Shaping a minibinder against the UPF0102 protein Spiaf_1220

The surface that this binder covers is built around a β-strand near the target's C-terminus, together with the loops at either end of it and parts of nearby strands and helices. It mixes aromatic and aliphatic side chains with small polar ones and a few aspartates. The target is the UPF0102 protein Spiaf_1220 from Spirochaetaceae, possibly just one domain of it, and the minibinder has 63 residues.

Target sequence: MTEPEAAAARGRWGEIAATGYLQSCGHRILQNNYKRRTGEVDIISMDGDVIVCTEVKTWFGAGSDDLSRAVSPAKQRRICKTAAVFLLENPRYAGCGVRFDIILIGKDTGISHFSDAFQGAG

Starting binder: MSEEEKRARAKAFLFYVEQKRKRGYKNIEVRHVFYGEIDSEVKELFSSLASKDPNVKVEFVRV

In silico complex, binder last:
């Protein structure tokens, strides 16, 4: 397995784990890895009548992502823009609230869930 | 837990609390979910960070 393939596998593991966690919380999963020119949203789900866009960060030791960049204003802006594209493409959700969550996952250190961690630009 | 991960989790925690305070939340909760034994360093880190602000609580949930 090449290093890029290994990194991709670790990311898939984290997103699978986060998806299962959100489902255990009662979320209905709408999309995984929603990508558009504006950016990407790792998980889009429904929590009651609220659309939840979740950013997932996975920790596996050396080479781990710098979380400060993951929550940077630029990243938040890209996530919010991409969520807006999702709503435009899926007008049946126009009346739903929108929330942006962050989930951190360590292989042996558990899941930290920061619900409603930032707001989209109005 | 590595020092890099500890620093990253602390940054996320503090960022989250700051954003919630700016938005006027009076009660701020961070949820940490674990399988089997809780990582003692995560527990100590988040408990210490939450102790600095009576409006901040950490919910530790075993699955």
């Amino acid at each position: 397995m090449t290093e890029p393939e290994a990194a991709a596998a670790r990311g898939r593991w984290g997103e699978i784990a986060a998806t299962g966690y959100l489902q255990s919380c009662g979320h209905r999963i709408l999309q995984n890895n929603y990508k558009r020119r504006t950016g990407e949203v790792d998980i889009i789900s429904m929590d009651g009548d609220v659309i939840v866009c979740t950013e997932v960060k996975t920790w596996f030791g050396a080479g781990s992502d710098d979380l400060s960049r993951a929550v940077s204003p630029a990243k938040q802006r890209r996530i919010c823009k991409t969520a807006a594209v999702f709503l435009l493409e899926n007008p049946r959700y126009a009346g739903c609230g929108v929330r942006f969550d962050i989930i951190l996952i360590g292989k042996d250190t558990g899941i930290s869930h920061f619900s409603d961690a930032f707001q989209g630009a109005g | 837990m590595s020092e890099e991960e500890k620093r990253a989790r602390a940054k996320a925690f503090l960022f989250y609390v700051e954003q919630k305070r700016k938005r006027g939340y009076k009660n701020i909760e961070v949820r940490h979910v674990f399988y089997g034994e809780i990582d003692s360093e995560v527990k100590e880190l988040f408990s210490s960070l939450a102790s600095k602000d009576p409006n901040v609580k950490v919910e530790f949930v075993r699955v």

All structures here, and all effects of sequence changes, are inferred by computation rather than measured. Each candidate is made by editing the best design so far, the incumbent, and is compared with it.

1. What does R31M, in the binder's first strand, do to the design? It ranks worse. Arg31 makes a backbone-to-backbone hydrogen bond with target His113, and Met31 keeps it, so the contacts do not explain the drop. Methionine is long but uncharged, which hints that the positive charge is useful here.

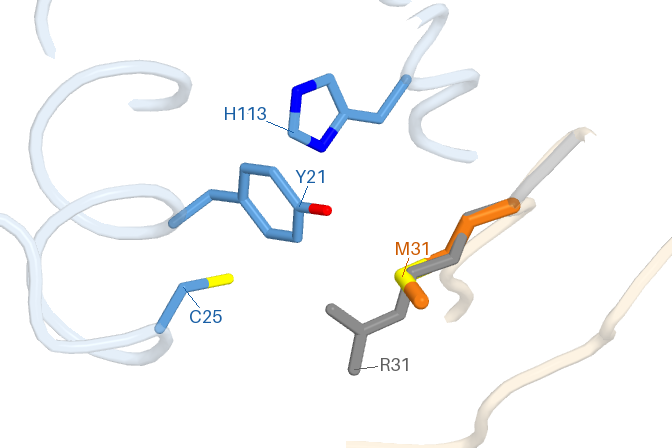
R31M near target Tyr21, Cys25 and His113, with the old side chain gray, the new one orange and the target's residues blue. Only one of the repeated predictions is pictured each time, with dashes for its possible hydrogen bonds; a bond that most other predictions lack is treated as absent in the text.

2. How does the first helix take Y16K? Predicted binding is far weaker. The binder's Tyr16 lies against target Phe114, Ser115 and Ala117 and hydrogen-bonds to the backbone of Ser115. With lysine, the binder has no reliable placement on the target. A flexible, charged chain is probably a poor substitute for a ring that both covers this patch and holds a hydroxyl in position.

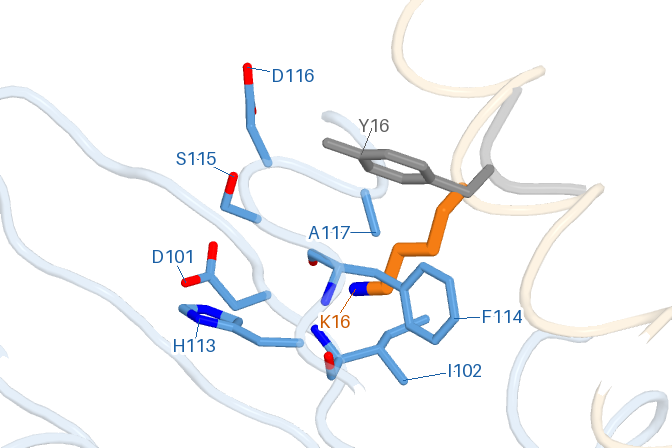
Y16K, laid onto the incumbent's pose, with target residues including Phe114, Ser115 and Ala117.

3. What follows from E4A, near the start of that helix? The ranking is essentially unchanged, and the incumbent stays. Glu4 only grazes target Trp59, and Ala4 is just as lightly in touch with Trp59 and Ser64. At this rim of the interface, the glutamate side chain seems dispensable.

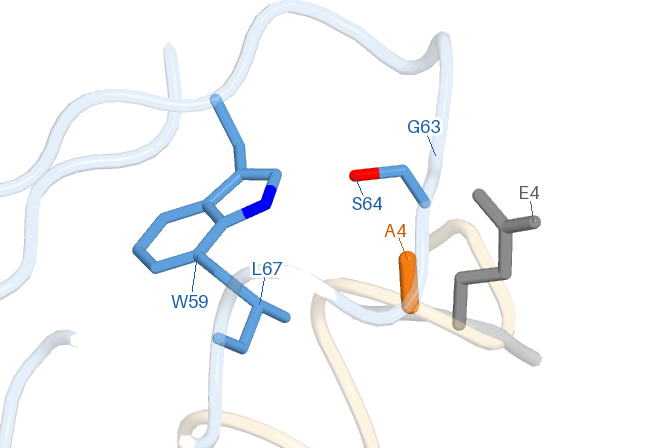
E4A beside target Trp59, Gly63, Ser64 and Leu67.

4. What about E5D, one position along? The modelled interaction gets weaker. Glu5 rests on target Trp59 and Thr109 and hydrogen-bonds to Thr109, whereas Asp5 merely brushes Trp59 and Gly61. The binder's Arg9 also loses hydrogen bonds to target Gly110 and Ser112, although its Lys11 gains a salt bridge with target Asp66. The charge is the same, so the likely problem is reach: aspartate is one methylene shorter.

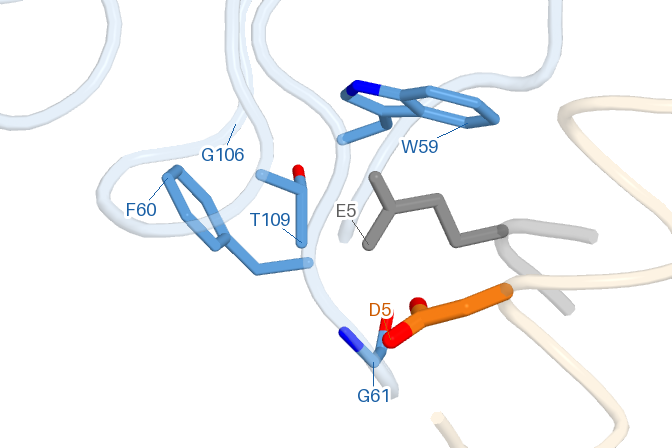
E5D among target Trp59, Gly61 and Thr109.

5. Where does a candidate with both F13Y and H32R stand? It ranks far lower. In the incumbent, Phe13 meets target Phe114, while His32 sits against target Gly110 and Ile111 and hydrogen-bonds to Ser112 and the backbones of Thr109 and Ile111. The candidate cannot be placed with confidence. Arginine may be unable to reproduce that compact network, but the new hydroxyl at position 13 could also be responsible.

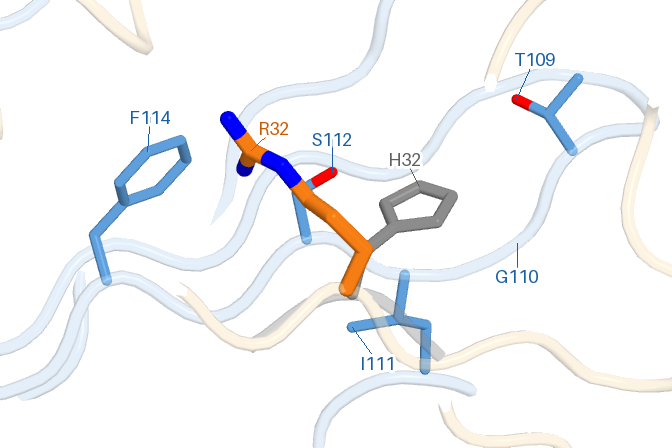
H32R with target Thr109, Gly110, Ile111, Ser112 and Phe114.

6. What happens when F13P and F15I enter the first helix together? The pair is computed to be highly unfavorable. Phe13 and Phe15 touch target Phe114 and Val71 respectively, and without them the binder's position is uncertain. Proline lacks the amide hydrogen that a helix needs, and β-branched isoleucine is smaller than phenylalanine. Both helix shape and packing could suffer, and the two effects cannot be separated.

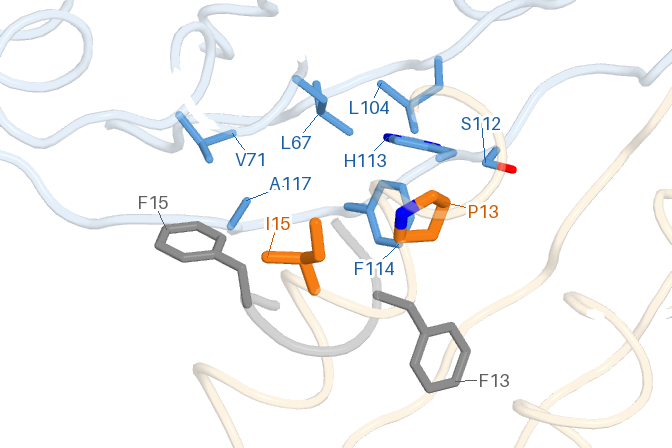
F13P and F15I, laid onto the incumbent's pose, with target residues including Leu67, Val71 and Phe114.

7. How does F13N fare as a single edit? It ranks far worse. Asn13 still contacts target Phe114, as Phe13 does, but the binder's His32 loses its backbone hydrogen bonds to target Thr109 and Ile111. Binder Tyr35 now leans on target Gly110 in place of His32. These indirect changes suggest that the large nonpolar ring helps hold the binder's helix and strand in the right arrangement.

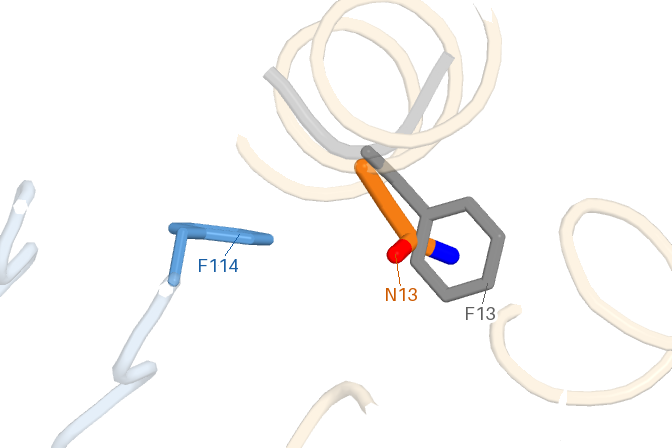
F13N next to target Phe114.

8. What is the effect of combining R23Y in the first helix with F46S in the second? Predicted binding is weaker. Arg23 forms a salt bridge and a backbone hydrogen bond with target Asp116 and lies along Gln119, while Phe46 covers target Ser112. Neither replacement keeps a stable contact. New interactions, such as a backbone pairing between binder Glu29 and target Ser115, apparently do not compensate. Either the lost charge or the lost ring could account for the result.

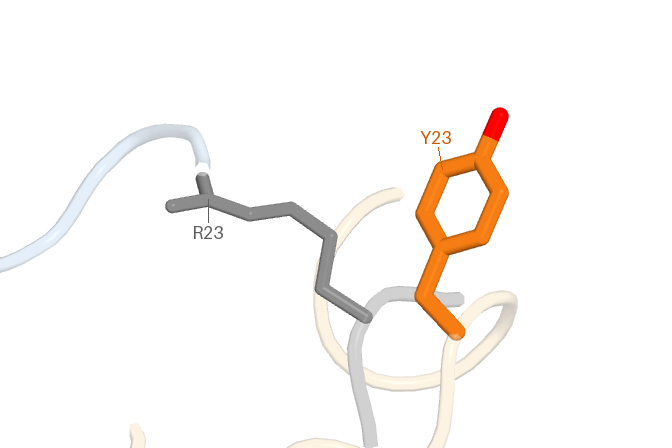
R23Y, with the old binder laid onto the new pose and no target residue close enough to be drawn.

9. What does F46W alone do in the second helix? The candidate ranks lower. Trp46 hydrogen-bonds to target Ser112, where Phe46 simply packs against it. Meanwhile, binder Glu5 loses its hold on target Thr109 and binder Ala8 leaves target Leu67. The larger ring may nudge the first helix out of place, so an added hydrogen bond need not be a net gain.

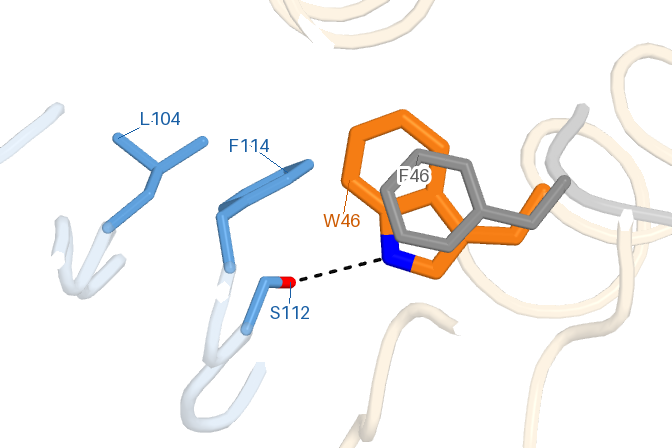
F46W near target Leu104, Ser112 and Phe114.

10. How does the design respond to K20E, late in the first helix? The modelled interaction gets much weaker. Lys20 makes a salt bridge with target Asp116 and a hydrogen bond to the backbone of Ser115. Glu20 keeps neither and puts a negative charge close to Asp116. Repulsion replacing attraction is the likely cause, despite new contacts from binder Arg23 to target Ala117 and Phe118.

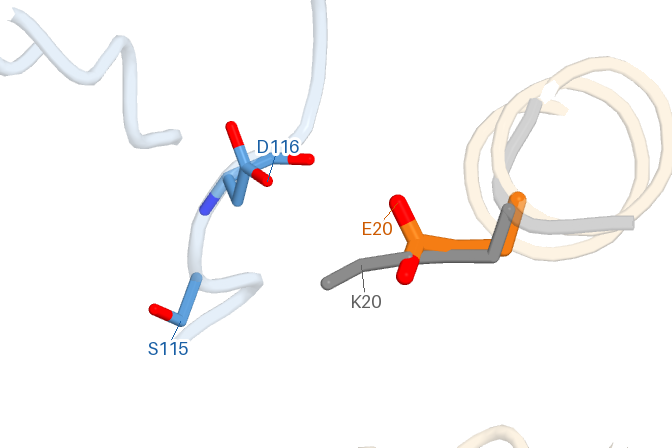
K20E beside target Ser115 and Asp116.

11. What comes of making A8S and R31N at once? They are computed to be strongly unfavorable. Ala8 nestles against target Trp59 and Leu67; Ser8 stays on Trp59 but exchanges the Leu67 packing for a backbone hydrogen bond. Asn31 retains the main-chain link to target His113, while binder Glu5 and Arg9 each lose a contact. A hydroxyl may suit the nonpolar spot poorly, but replacing Arg31 is costly in the first candidate too, so the blame cannot be assigned.

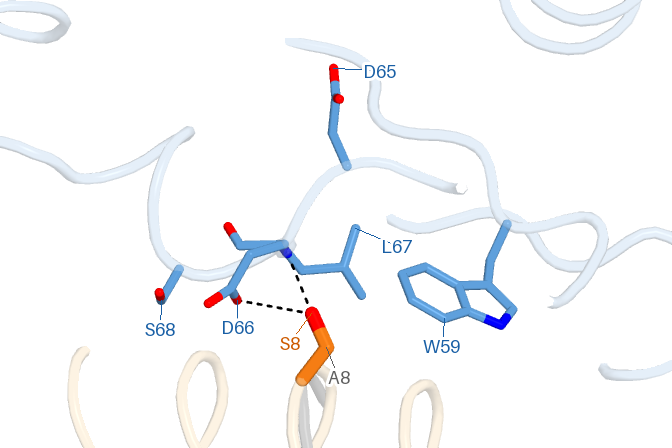
A8S with target residues including Trp59, Asp66 and Leu67.

12. How do E4D in the first helix and V33A in the first strand compare with the incumbent? Predicted binding is stronger, and this candidate becomes the incumbent, carrying both edits forward. Asp4 settles against target Trp59, which Glu4 only skims. Ala33, like Val33, touches target Tyr21 and pairs with the backbone of Ile111. Binder Lys20 also trades packing on target Asp116 for a hydrogen bond to its backbone. Shorter side chains may permit a closer fit, but neither edit is tested alone.

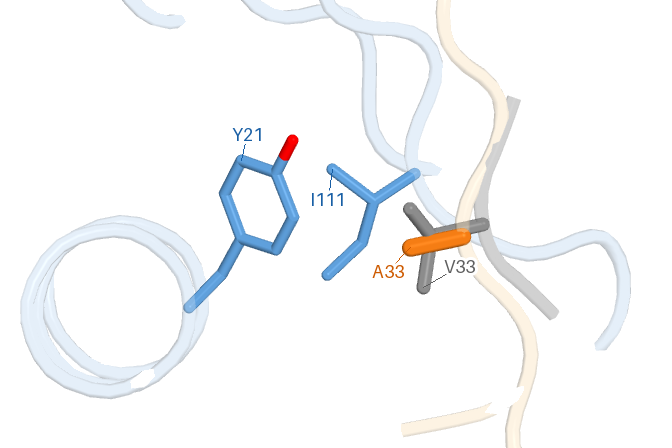
V33A beside target Tyr21 and Ile111.

13. What does the second helix make of F46D? The candidate ranks far worse. Phe46 lies over target Ser112, and with aspartate in its place no dependable pose emerges. A small, charged group probably cannot fill the space the ring occupies. Along with the serine and tryptophan candidates, this suggests that the position needs both nonpolar character and the right size.

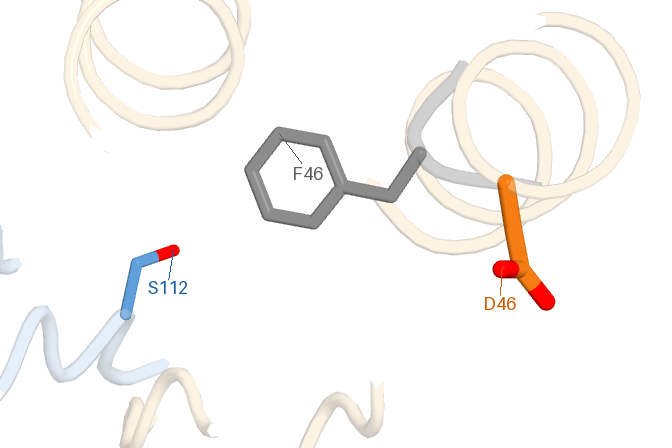
F46D, laid onto the incumbent's pose, near target Ser112.

14. What if F13P is paired with F15L? The modelled interaction gets far weaker. In the current incumbent, Phe13 is only lightly in contact with target Phe114. Pro13 packs against both Leu104 and Phe114, while position 15 has no lasting contact before or after. The binder shifts, however, and its Met1 and Glu5 lose interactions with target Thr109. Proline may distort the helix, although a contribution from Leu15 cannot be excluded.

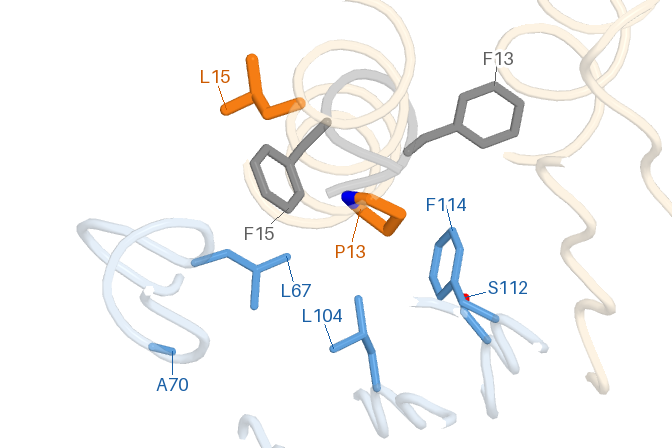
F13P and F15L with target residues including Leu67, Leu104 and Phe114.

15. How does F13T do by itself? It is computed to be very unfavorable. Thr13, like Phe13, hardly reaches target Phe114, so the differences lie elsewhere. Binder Arg23 loses its salt bridge with target Asp116 and binder His32 its hydrogen bond to target Thr109, while binder Tyr25 and Tyr35 find new partners. As with asparagine, the inference is that Phe13 supports the binder's shape more than its slight direct contact would suggest.

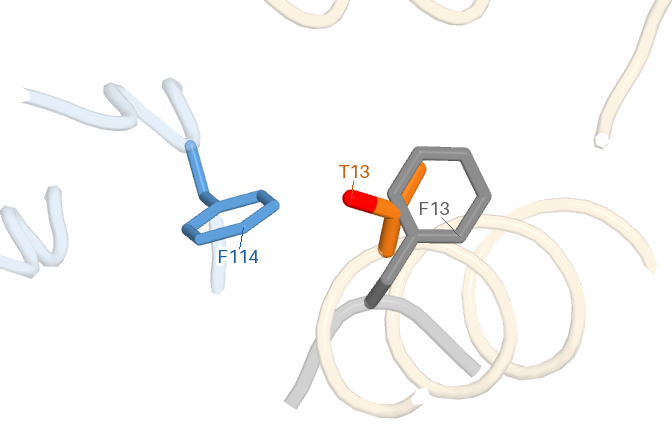
F13T next to target Phe114.

16. What is the result of R31E in the first strand? Predicted binding is much weaker. Glu31 preserves the backbone pairing with target His113 and even adds a hydrogen bond to target Tyr21, so the contacts offer no explanation. Methionine, asparagine and glutamate all remove a positive charge, and every candidate carrying one of them ranks lower. That fits an electrostatic role for Arg31, though it does not prove one.

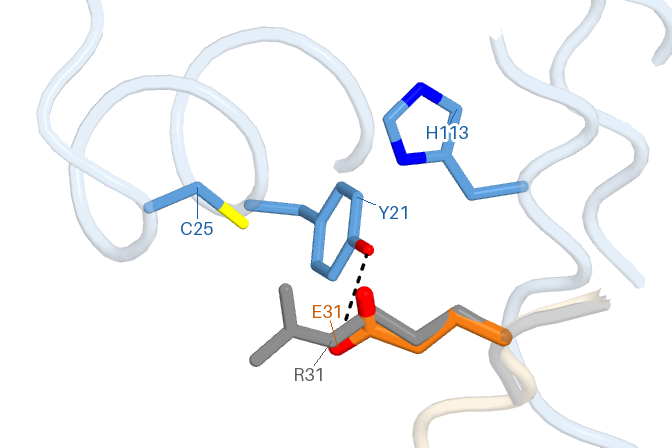
R31E near target Tyr21, Cys25 and His113.

17. What does V63Q do at the binder's C-terminus, in the second strand? The modelled interaction gets stronger, and the edit is kept. Val63 scarcely touches target Ser24, whereas Gln63 hydrogen-bonds to it and lies against target Tyr21. The longer side chain, with its amide tip, plausibly reaches a target helix that valine is too short to use.

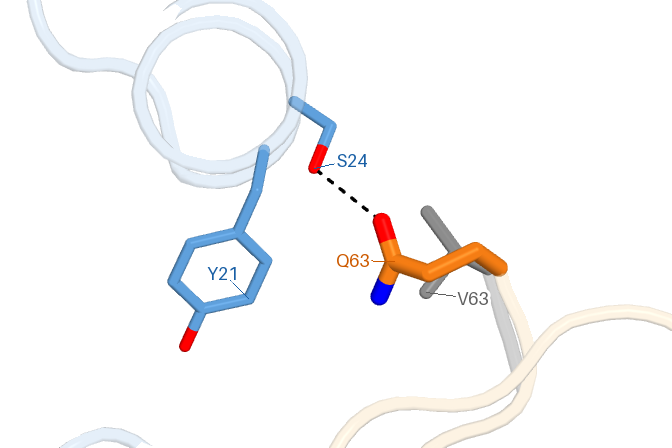
V63Q beside target Tyr21 and Ser24.

This last candidate is the best overall. It carries E4D, V33A and V63Q, ranks far higher than the starting design and has a confidently predicted interface.

Final binder: MSEDEKRARAKAFLFYVEQKRKRGYKNIEVRHAFYGEIDSEVKELFSSLASKDPNVKVEFVRQ

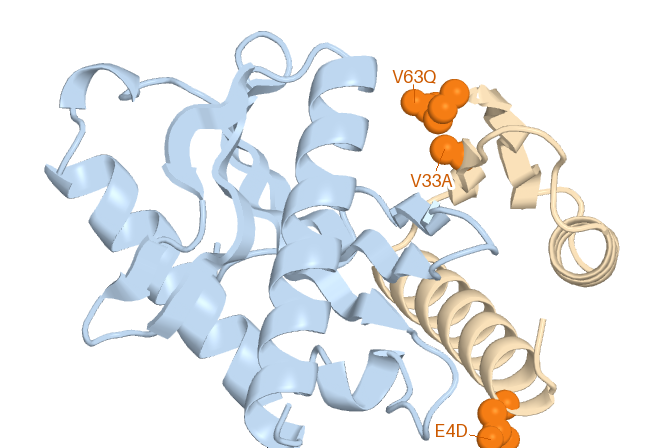
The whole final complex, with the target pale blue, the binder pale orange and the side chains that differ from the start as orange spheres.

For this target, the predictions favor a binder strand that pairs with the backbone of target Ile111 and His113, with a helix lying alongside over target Phe114. On the strand, they favor arginine at position 31 and accommodate alanine at 33. His32 makes a rich set of hydrogen bonds, though it is never edited alone. On the helix, they favor Tyr16 against target Phe114, Ser115 and Ala117, and positive charge near target Asp116, supplied by Lys20 and, on less direct evidence, Arg23.

At the other end of that helix, the predictions prefer a glutamate at position 5, long enough to reach target Trp59 and Thr109, while position 4 is more forgiving. Phenylalanine is preferred at 13 and 46, probably in part to support the binder's own shape, and glutamine at 63 extends the interface to target Tyr21 and Ser24. The predictions disfavor acidic residues at 20, 31 and 46, lysine at 16, small polar residues or proline at 13, and a bulkier ring at 46. A new hydrogen bond is no guarantee of a better ranking when it costs established packing or charge.